# Side-chain swaps in a minibinder against bacterial tRNA-specific adenosine deaminase

A phenylalanine on a helix near the target's amino terminus was the most distinctive residue of the binding site, lying among aromatic and aliphatic side chains of an 80-residue minibinder. The target was bacterial tRNA-specific adenosine deaminase, which converts adenosine to inosine in tRNA.

Target sequence: MHDSDKYFMKCAIFLAKISEMIGEVPVGAVLVFNNTIIGKGLNSSILNHDPTAHAEIKALRNGAKFLKNYRLLHTTLYVTLEPCIMCYGAIIHSRISRLVFGAKYKNLQKYICCKNHFFINKNFRKISITQEVLESECSNLLSSFFKRKRKIATKYFNNNII

Starting binder sequence: ERVIAEEVGGERVFTLEFELDGRREVRRITARELVNFVQNELSVEKFEEKYREYDGTDESFKVALAPILLDLIKYLRRKQ

In silico complex, binder last:
């Protein structure tokens, strides 16, 4: 684990907290080149009515605009939650050098064979993966959010008996 | 500075109370305006400058977020 990894993951956590403010699943991401943030993203799928509006996708897109290149060589993506299958595909296409994530995606076992497809991919095997950076902070943010969502859903259910 | 969140038409709206140029002001911003500004319009350099105050606590989150919200209000005024 690099010392700078915690700094950039805290930045991603800050973005995740903004996602939480707007009622989104609290996921944030930053793309880093030469120890400089070049792209930032936060989850906005509900707000934008866009099932692909994940923090990773937006960070990659903004980083590509910054570099004026869709190949994001020598960059590191920091994200608060392990990427889903869609975002892993985007990560492979982007050719980032390194992926760093905080919390593990607990449902990923359902996609073990899909993950094996990514491991066969030549470009994926070139990506260095570091996991569990500020894991407790990232996991706590997610679990707190889902606890509040359950309380809200229960309240609405109890109030709407018909 | 004070932030009151509410939902209007299925989108969160934030009512901001703040002081600008010696006057107390109240401004409403939408979740869409906040996301677009933070994600797309606020430069990565300015974002990192404001983020420096964030140490992981709820208090530091508020301290770091406040100047970002002020910049958003200034940005929205210029778009008028």
């Amino acid at each position: 684990m690099h010392d700078s990894d915690k700094y950039f993951m805290k930045c991603a956590i800050f973005l995740a907290k903004i996602s939480e403010m707007i009622g989104e699943v609290p996921v944030g991401a930053v793309l880093v080149f030469n120890n400089t943030i070049i792209g930032k993203g936060l989850n906005s799928s509900i707000l934008n009515h866009d099932p692909t509006a994940h923090a990773e996708i937006k960070a990659l897109r903004n980083g590509a605009k910054f570099l004026k290149n869709y190949r994001l060589l020598h960059t590191t993506l920091y994200v608060t939650l392990e990427p889903c299958i869609m975002c892993y595909g985007a990560i492979i296409h982007s050719r980032i050098s390194r992926l760093v994530f905080g919390a593990k995606y607990k449902n990923l076992q359902k996609y073990i064979c899909c993950k094996n497809h990514f491991f066969i991919n030549k470009n994926f095997r070139k990506i260095s993966i570091t996991q569990e950076v500020l894991e407790s902070e990232c996991s706590n943010l997610l679990s707190s959010f889902f606890k509040r969502k359950r309380k809200i859903a229960t309240k609405y259910f109890n109030n709407n008996i018909i | 500075e004070r932030v009151i969140a509410e939902e209007v038409g299925g989108e969160r709206v934030f009512t901001l109370e703040f002081e600008l140029d010696g006057r107390r002001e109240v401004r409403r911003i939408t979740a869409r305006e906040l996301v677009n500004f933070v994600q797309n319009e606020l430069s990565v350099e300015k974002f990192e400058e404001k983020y420096r105050e964030y140490d992981g606590t709820d208090e530091s989150f508020k301290v770091a977020l406040a100047p970002i919200l002020l910049d958003l209000i200034k940005y929205l005024r210029r778009k008028q």

All structures and effects on binding described here were predicted by computer, and none was measured in the laboratory. Each variant carried one swap and was compared with the parent sequence, meaning the best design up to that point.

The phenylalanine, target Phe14, formed a hydrophobic stripe with Ile18, Met21 and Ile22. The binder's second and third helices surrounded its ring, while the first helix ran from the stripe toward target Lys40, Leu42 and Leu47.

## The polar contacts and the strand beside them

Predicted affinity for the target after Gln39→Asn, in the binder's first helix, was essentially unchanged. Glutamine had rested against target Gly41 and Lys58 and made backbone-mediated hydrogen bonds with Leu42 and Asn62. The shorter amide kept both bonds and still reached Lys58, which may explain the tolerance despite some rearrangement nearby. Gln39 was retained.

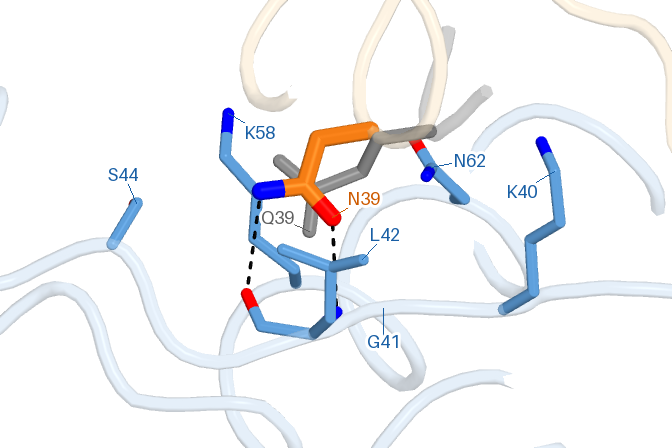
Gln39→Asn, with the old side chain in gray, the new one in orange, and target residues including Leu42, Lys58 and Asn62 in blue. These views use one predicted model apiece and draw its polar contacts as dashes; a bond that most other predictions lack is treated as absent in the text.

After Glu11→Tyr, in the second strand, the binder was predicted to hold the target about as tightly as the parent sequence did. Glutamate had lain against target Leu47, whereas tyrosine only grazed His49. The ring apparently found no surface to settle on, and the swap was not kept.

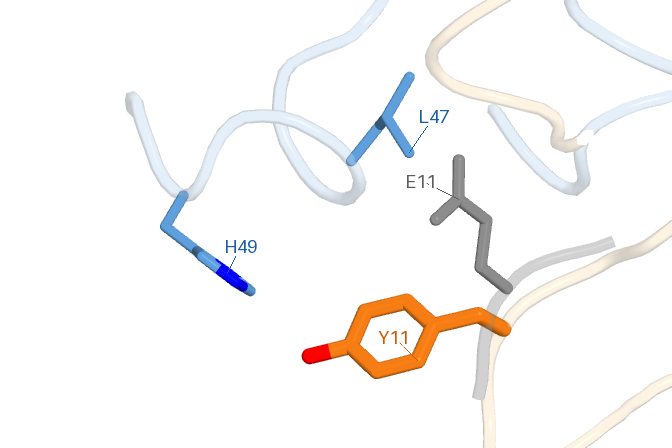
Glu11→Tyr beside target Leu47 and His49.

## The helices around target Phe14

Tyr51→Phe, in the second helix, had no appreciable effect on modelled binding. Tyrosine had hydrogen-bonded to the backbone of target Tyr7 and Cys11 while packing against both, as well as Lys10 and Phe14. Phenylalanine lost those bonds and the Tyr7 contact but kept the rest, suggesting that the hydroxyl contributed little overall. The parent sequence stood.

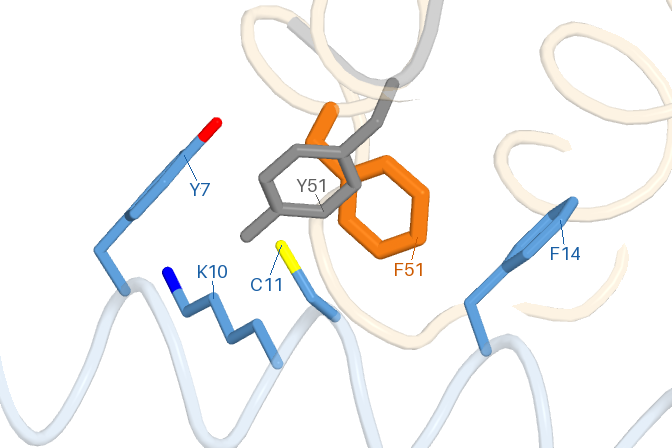
Tyr51→Phe with target Tyr7, Lys10, Cys11 and Phe14.

Computed affinity after Phe61→Ala, in the third helix, was about the same. The ring had covered target Phe14, Lys17, Ile18 and Met21, while alanine scarcely reached Lys17 and Met21. The contacts did not explain why so much packing could be lost without penalty. Phe61 stayed.

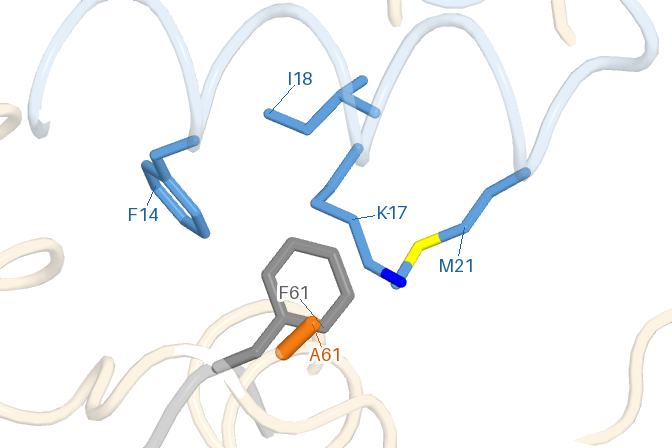
Phe61→Ala facing target Phe14, Lys17, Ile18 and Met21.

After Tyr51→Met, the binder was predicted to grip the target more tightly than the parent sequence did. Methionine kept the packing against target Tyr7, Cys11 and Phe14 but gave up Lys10 and the backbone hydrogen bonds. Among other shifts, binder Phe47 gained contact with target Ile37, and binder Glu48 moved its hydrogen bond from target Tyr7 to the Ile37 backbone. A flexible nonpolar side chain may have let the second helix settle more comfortably, although the contacts singled out no cause. Met51 was carried forward into the new parent sequence.

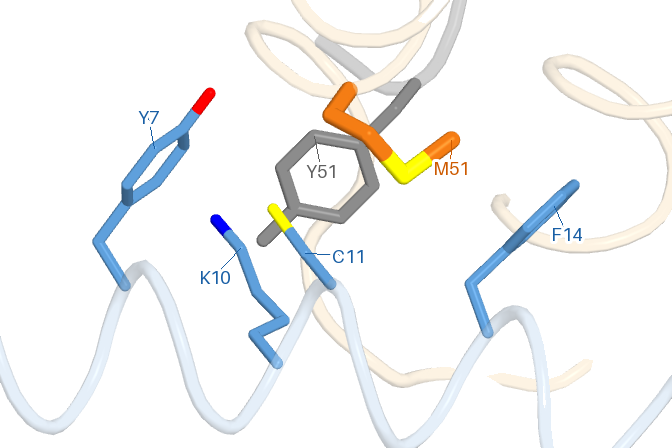
Tyr51→Met among target Tyr7, Lys10, Cys11 and Phe14.

## The first helix and the turn into the second

Asn40→Gly, at the end of the first helix, made no real difference to predicted binding. Asparagine had hydrogen-bonded to target Asn62, and glycine made no lasting contact. Such bonds often yield little when water can replace them, as may have happened here. Asn40 remained.

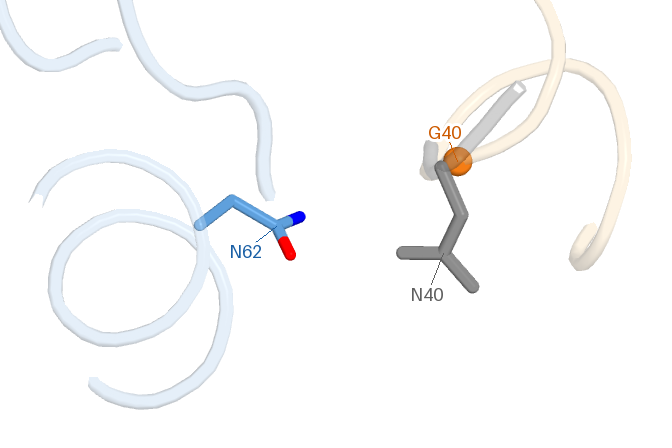
Asn40→Gly near target Asn62.

Modelled affinity after Leu42→Tyr, in the binder loop that followed, stayed level. Both residues bonded to target Lys40 through the backbone, an interaction that presumably depended little on the side chain. The variant was set aside.

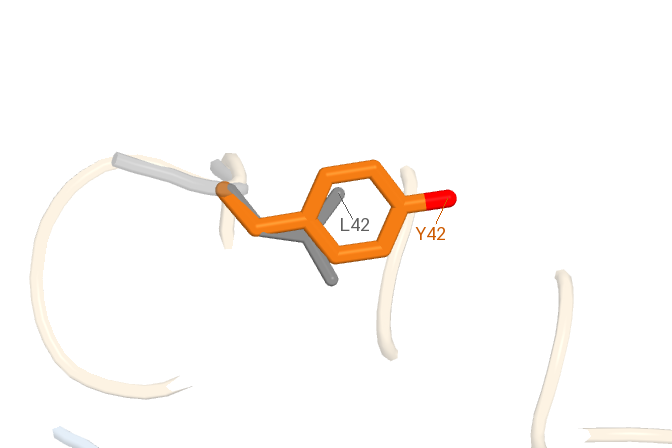
Leu42→Tyr in the binder, with no target residue near enough to be drawn.

With Val44→Ile in the second helix, the binder was expected to hold on about as firmly as the parent sequence. Valine had touched target Ile37, Ile38 and Phe66, while isoleucine touched Ile37 and Lys40. The extra carbon seemed to redistribute the packing without improving it, and Val44 was kept.

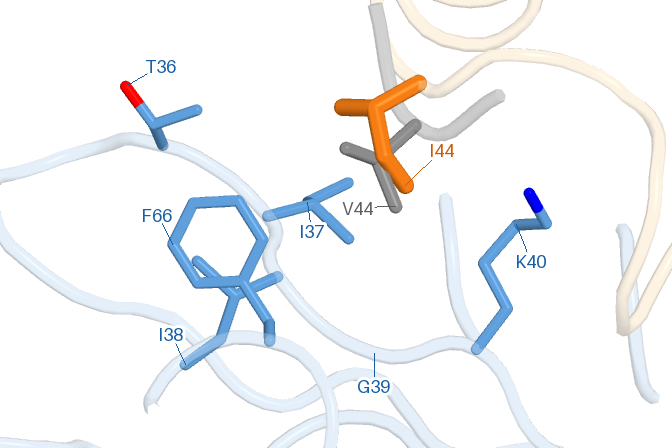
Val44→Ile with target Ile37, Ile38, Lys40 and Phe66.

Ala31→Met, early in the first helix, left computed binding much as it was. Methionine met the same target residues as alanine, Ile22 and Leu47, so a methyl group was apparently enough for this hydrophobic patch. Ala31 stayed in place.

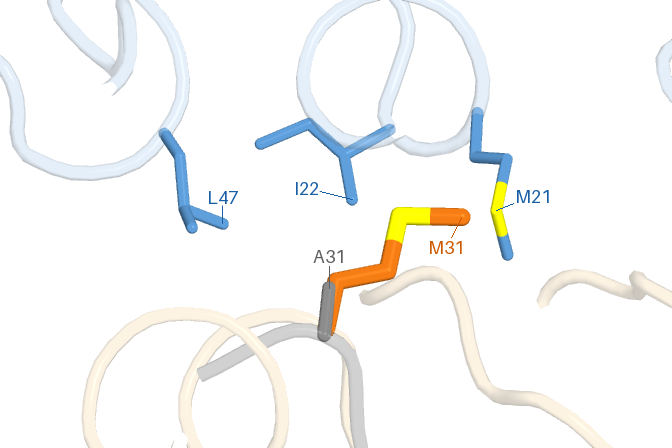
Ala31→Met beside target Met21, Ile22 and Leu47.

## The face of the target's amino-terminal helix

Predicted affinity after Phe61→Ile was reduced. Isoleucine still met target Phe14 and Lys17 but no longer reached Ile18 or Met21. Lost packing alone was an inadequate explanation, since alanine had lost more and been tolerated. The β-branched side chain may have fitted this helical position poorly, or the ring may have mattered more once binder Tyr51 had become methionine. The swap was discarded.

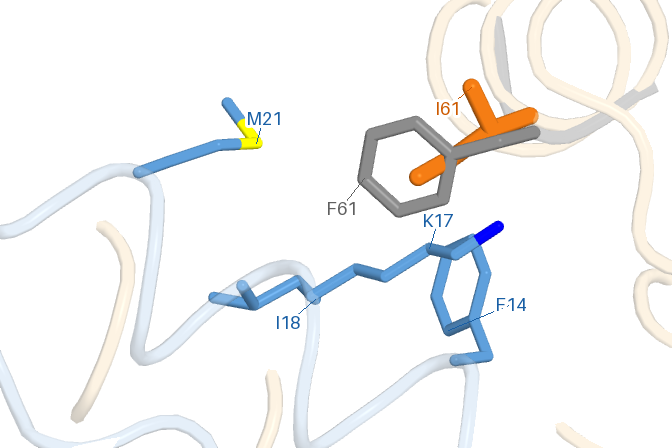
Phe61→Ile opposite target Phe14, Lys17, Ile18 and Met21.

After Met51→Trp, the modelled binder held the target about as tightly as the parent sequence did. The indole kept contact with target Tyr7, Cys11 and Phe14 and added Lys10. Binder Tyr54 gained packing against target Ile13 and Lys17, and binder Glu48 regained its bond to Tyr7, but both Glu48 and Phe47 lost touch with target Ile37. These changes may have balanced, and the position evidently had room for a large ring. Met51 was retained.

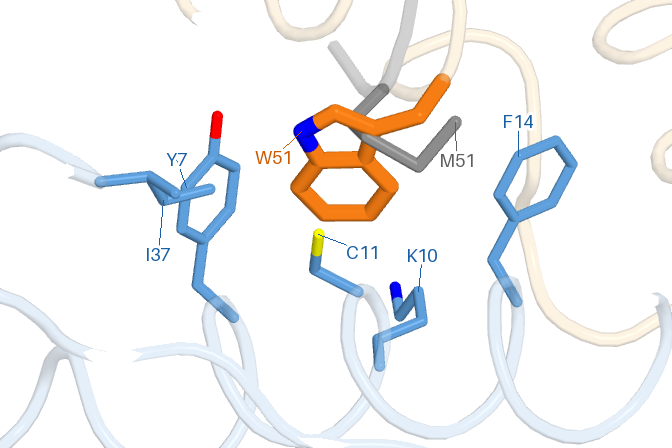
Met51→Trp with target Tyr7, Lys10, Cys11, Phe14 and Ile37.

## The charged periphery

Arg12→Gln, in the second strand, had no clear effect on predicted binding. Arginine had hydrogen-bonded to the backbone of target Met21 and leaned on Ile22. Glutamine kept that packing and bonded to the Ile22 backbone instead, suggesting that the positive charge was dispensable. The parent sequence was unchanged.

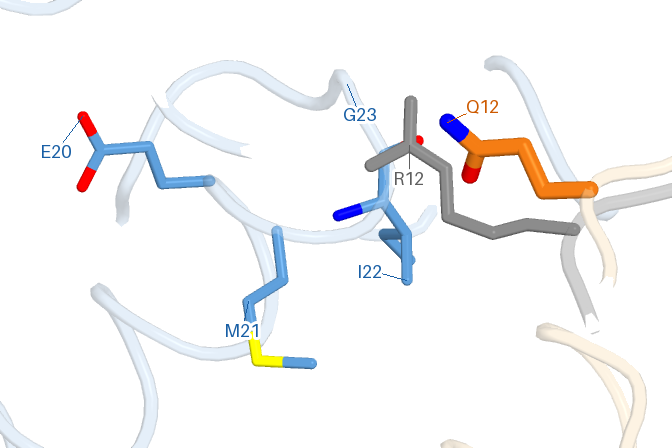
Arg12→Gln near target Glu20, Met21, Ile22 and Gly23.

Computed affinity after Asp58→Trp, in the third helix, was roughly unchanged. A salt bridge with target Lys17 gave way to packing against Lys17, Glu20 and Leu141. The broad ring may have recovered about as much as the charge pair had supplied. Asp58 was kept.

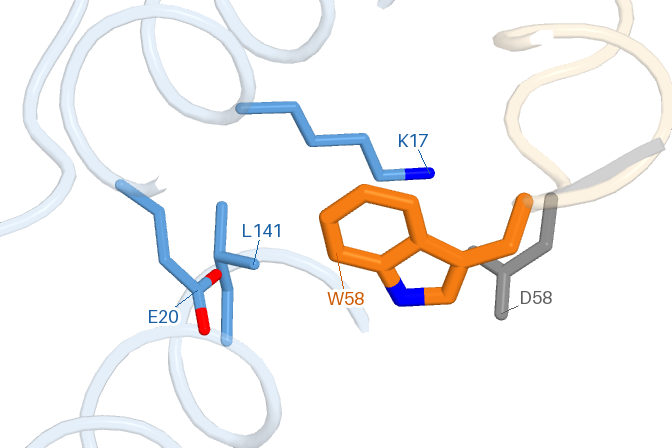
Asp58→Trp with target Lys17, Glu20 and Leu141.

Following Arg32→Met, in the first helix, the binder's predicted hold was comparable to that of the parent sequence. Arginine had hydrogen-bonded to target Asn48 and the backbone of Leu47, against which it also packed. Methionine touched both without those bonds, so a long nonpolar side chain appeared to serve equally well. The swap was not adopted.

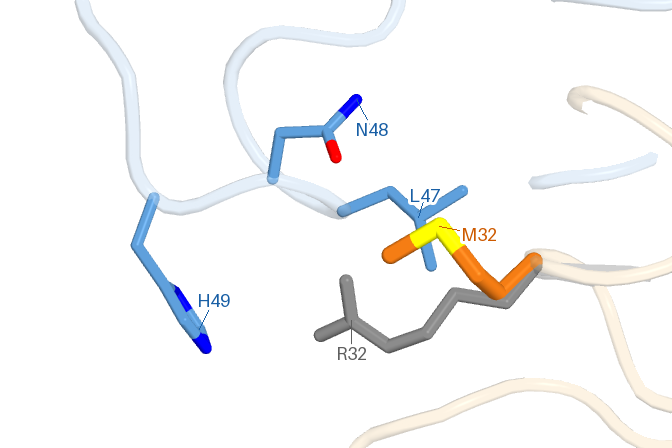
Arg32→Met beside target Leu47, Asn48 and His49.

Glu1→Met, at the binder's amino terminus, improved predicted binding. Glutamate had made no persistent contact, and methionine only brushed Ile162, the target's last residue. A nonpolar side chain might have suited that hydrophobic tail better than a charged one, but so faint a contact did not account for the gain. Met1 joined Met51 in the parent sequence.

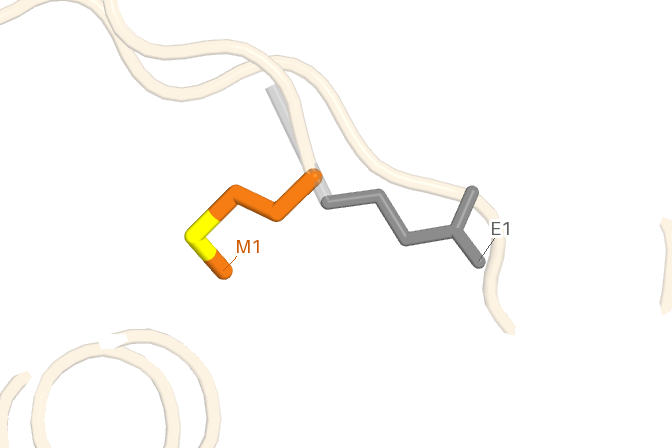
Glu1→Met, with no target residue close enough to be shown.

Modelled affinity after Arg12→Thr was little changed. The short side chain lost the hydrogen bond to the target Met21 backbone and only skimmed Met21 and Ile22, while binder Val35 also lost contact with target Ile22. Together with the glutamine variant, this suggested that position 12 contributed little. Arg12 remained.

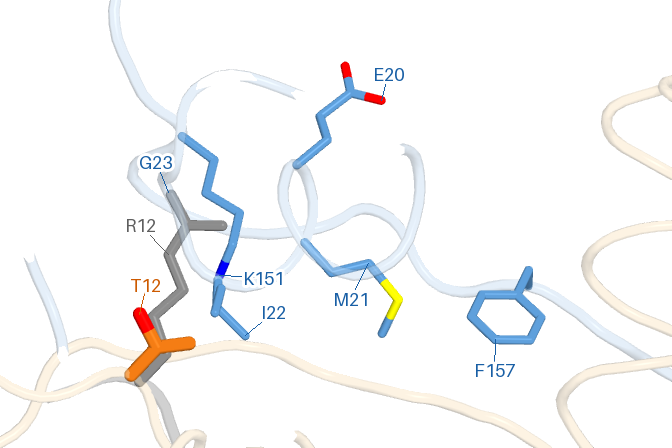
Arg12→Thr with target residues including Met21, Ile22, Lys151 and Phe157.

## The interface as a whole

The best design combined Tyr51→Met and Glu1→Met. It was predicted to bind far better than the starting design, and its interface was modelled with confidence.

Final binder sequence: MRVIAEEVGGERVFTLEFELDGRREVRRITARELVNFVQNELSVEKFEEKMREYDGTDESFKVALAPILLDLIKYLRRKQ

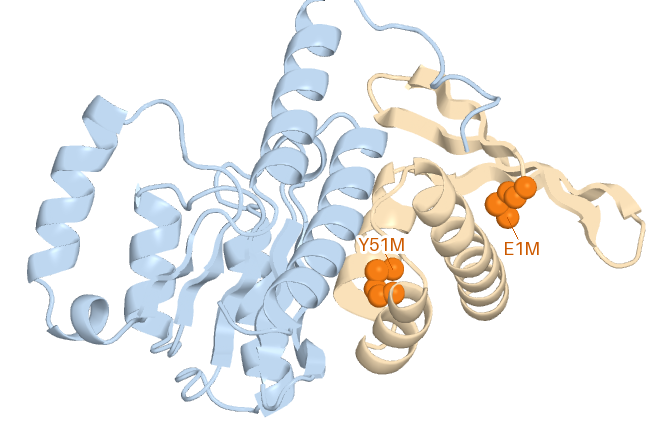
The final complex, with the target in pale blue, the binder in pale orange, and the changed side chains, Met1 and Met51, as orange spheres.

The predictions favored a binder that covered the target's hydrophobic stripe with nonpolar side chains. Binder Phe47, Met51, Tyr54, Phe61, Ala64, Leu65 and Ile68 enclosed target Phe14, while the binder's own Phe14, with Ala31, Leu34, Val35 and Val38, covered target Ile18, Met21, Ile22 and Leu47. Backbone-mediated hydrogen bonds from binder positions 38, 39 and 42 tied in target Lys40, Leu42 and Asn62. Many of these binder positions were never varied, so their importance was inferred from contacts alone.

At binder position 51, the predictions favored methionine over tyrosine, with tryptophan comparable to methionine and phenylalanine no better than tyrosine. They also favored methionine over glutamate at position 1, for reasons that remained unclear. The swap to avoid was isoleucine at position 61, where phenylalanine served better and alanine had been tolerated in an earlier parent sequence. Extra bulk at positions 11, 31, 42 and 44 brought no predicted gain, and positions 12, 32, 39, 40 and 58 accepted the alternatives tried, even where a hydrogen bond or salt bridge was lost.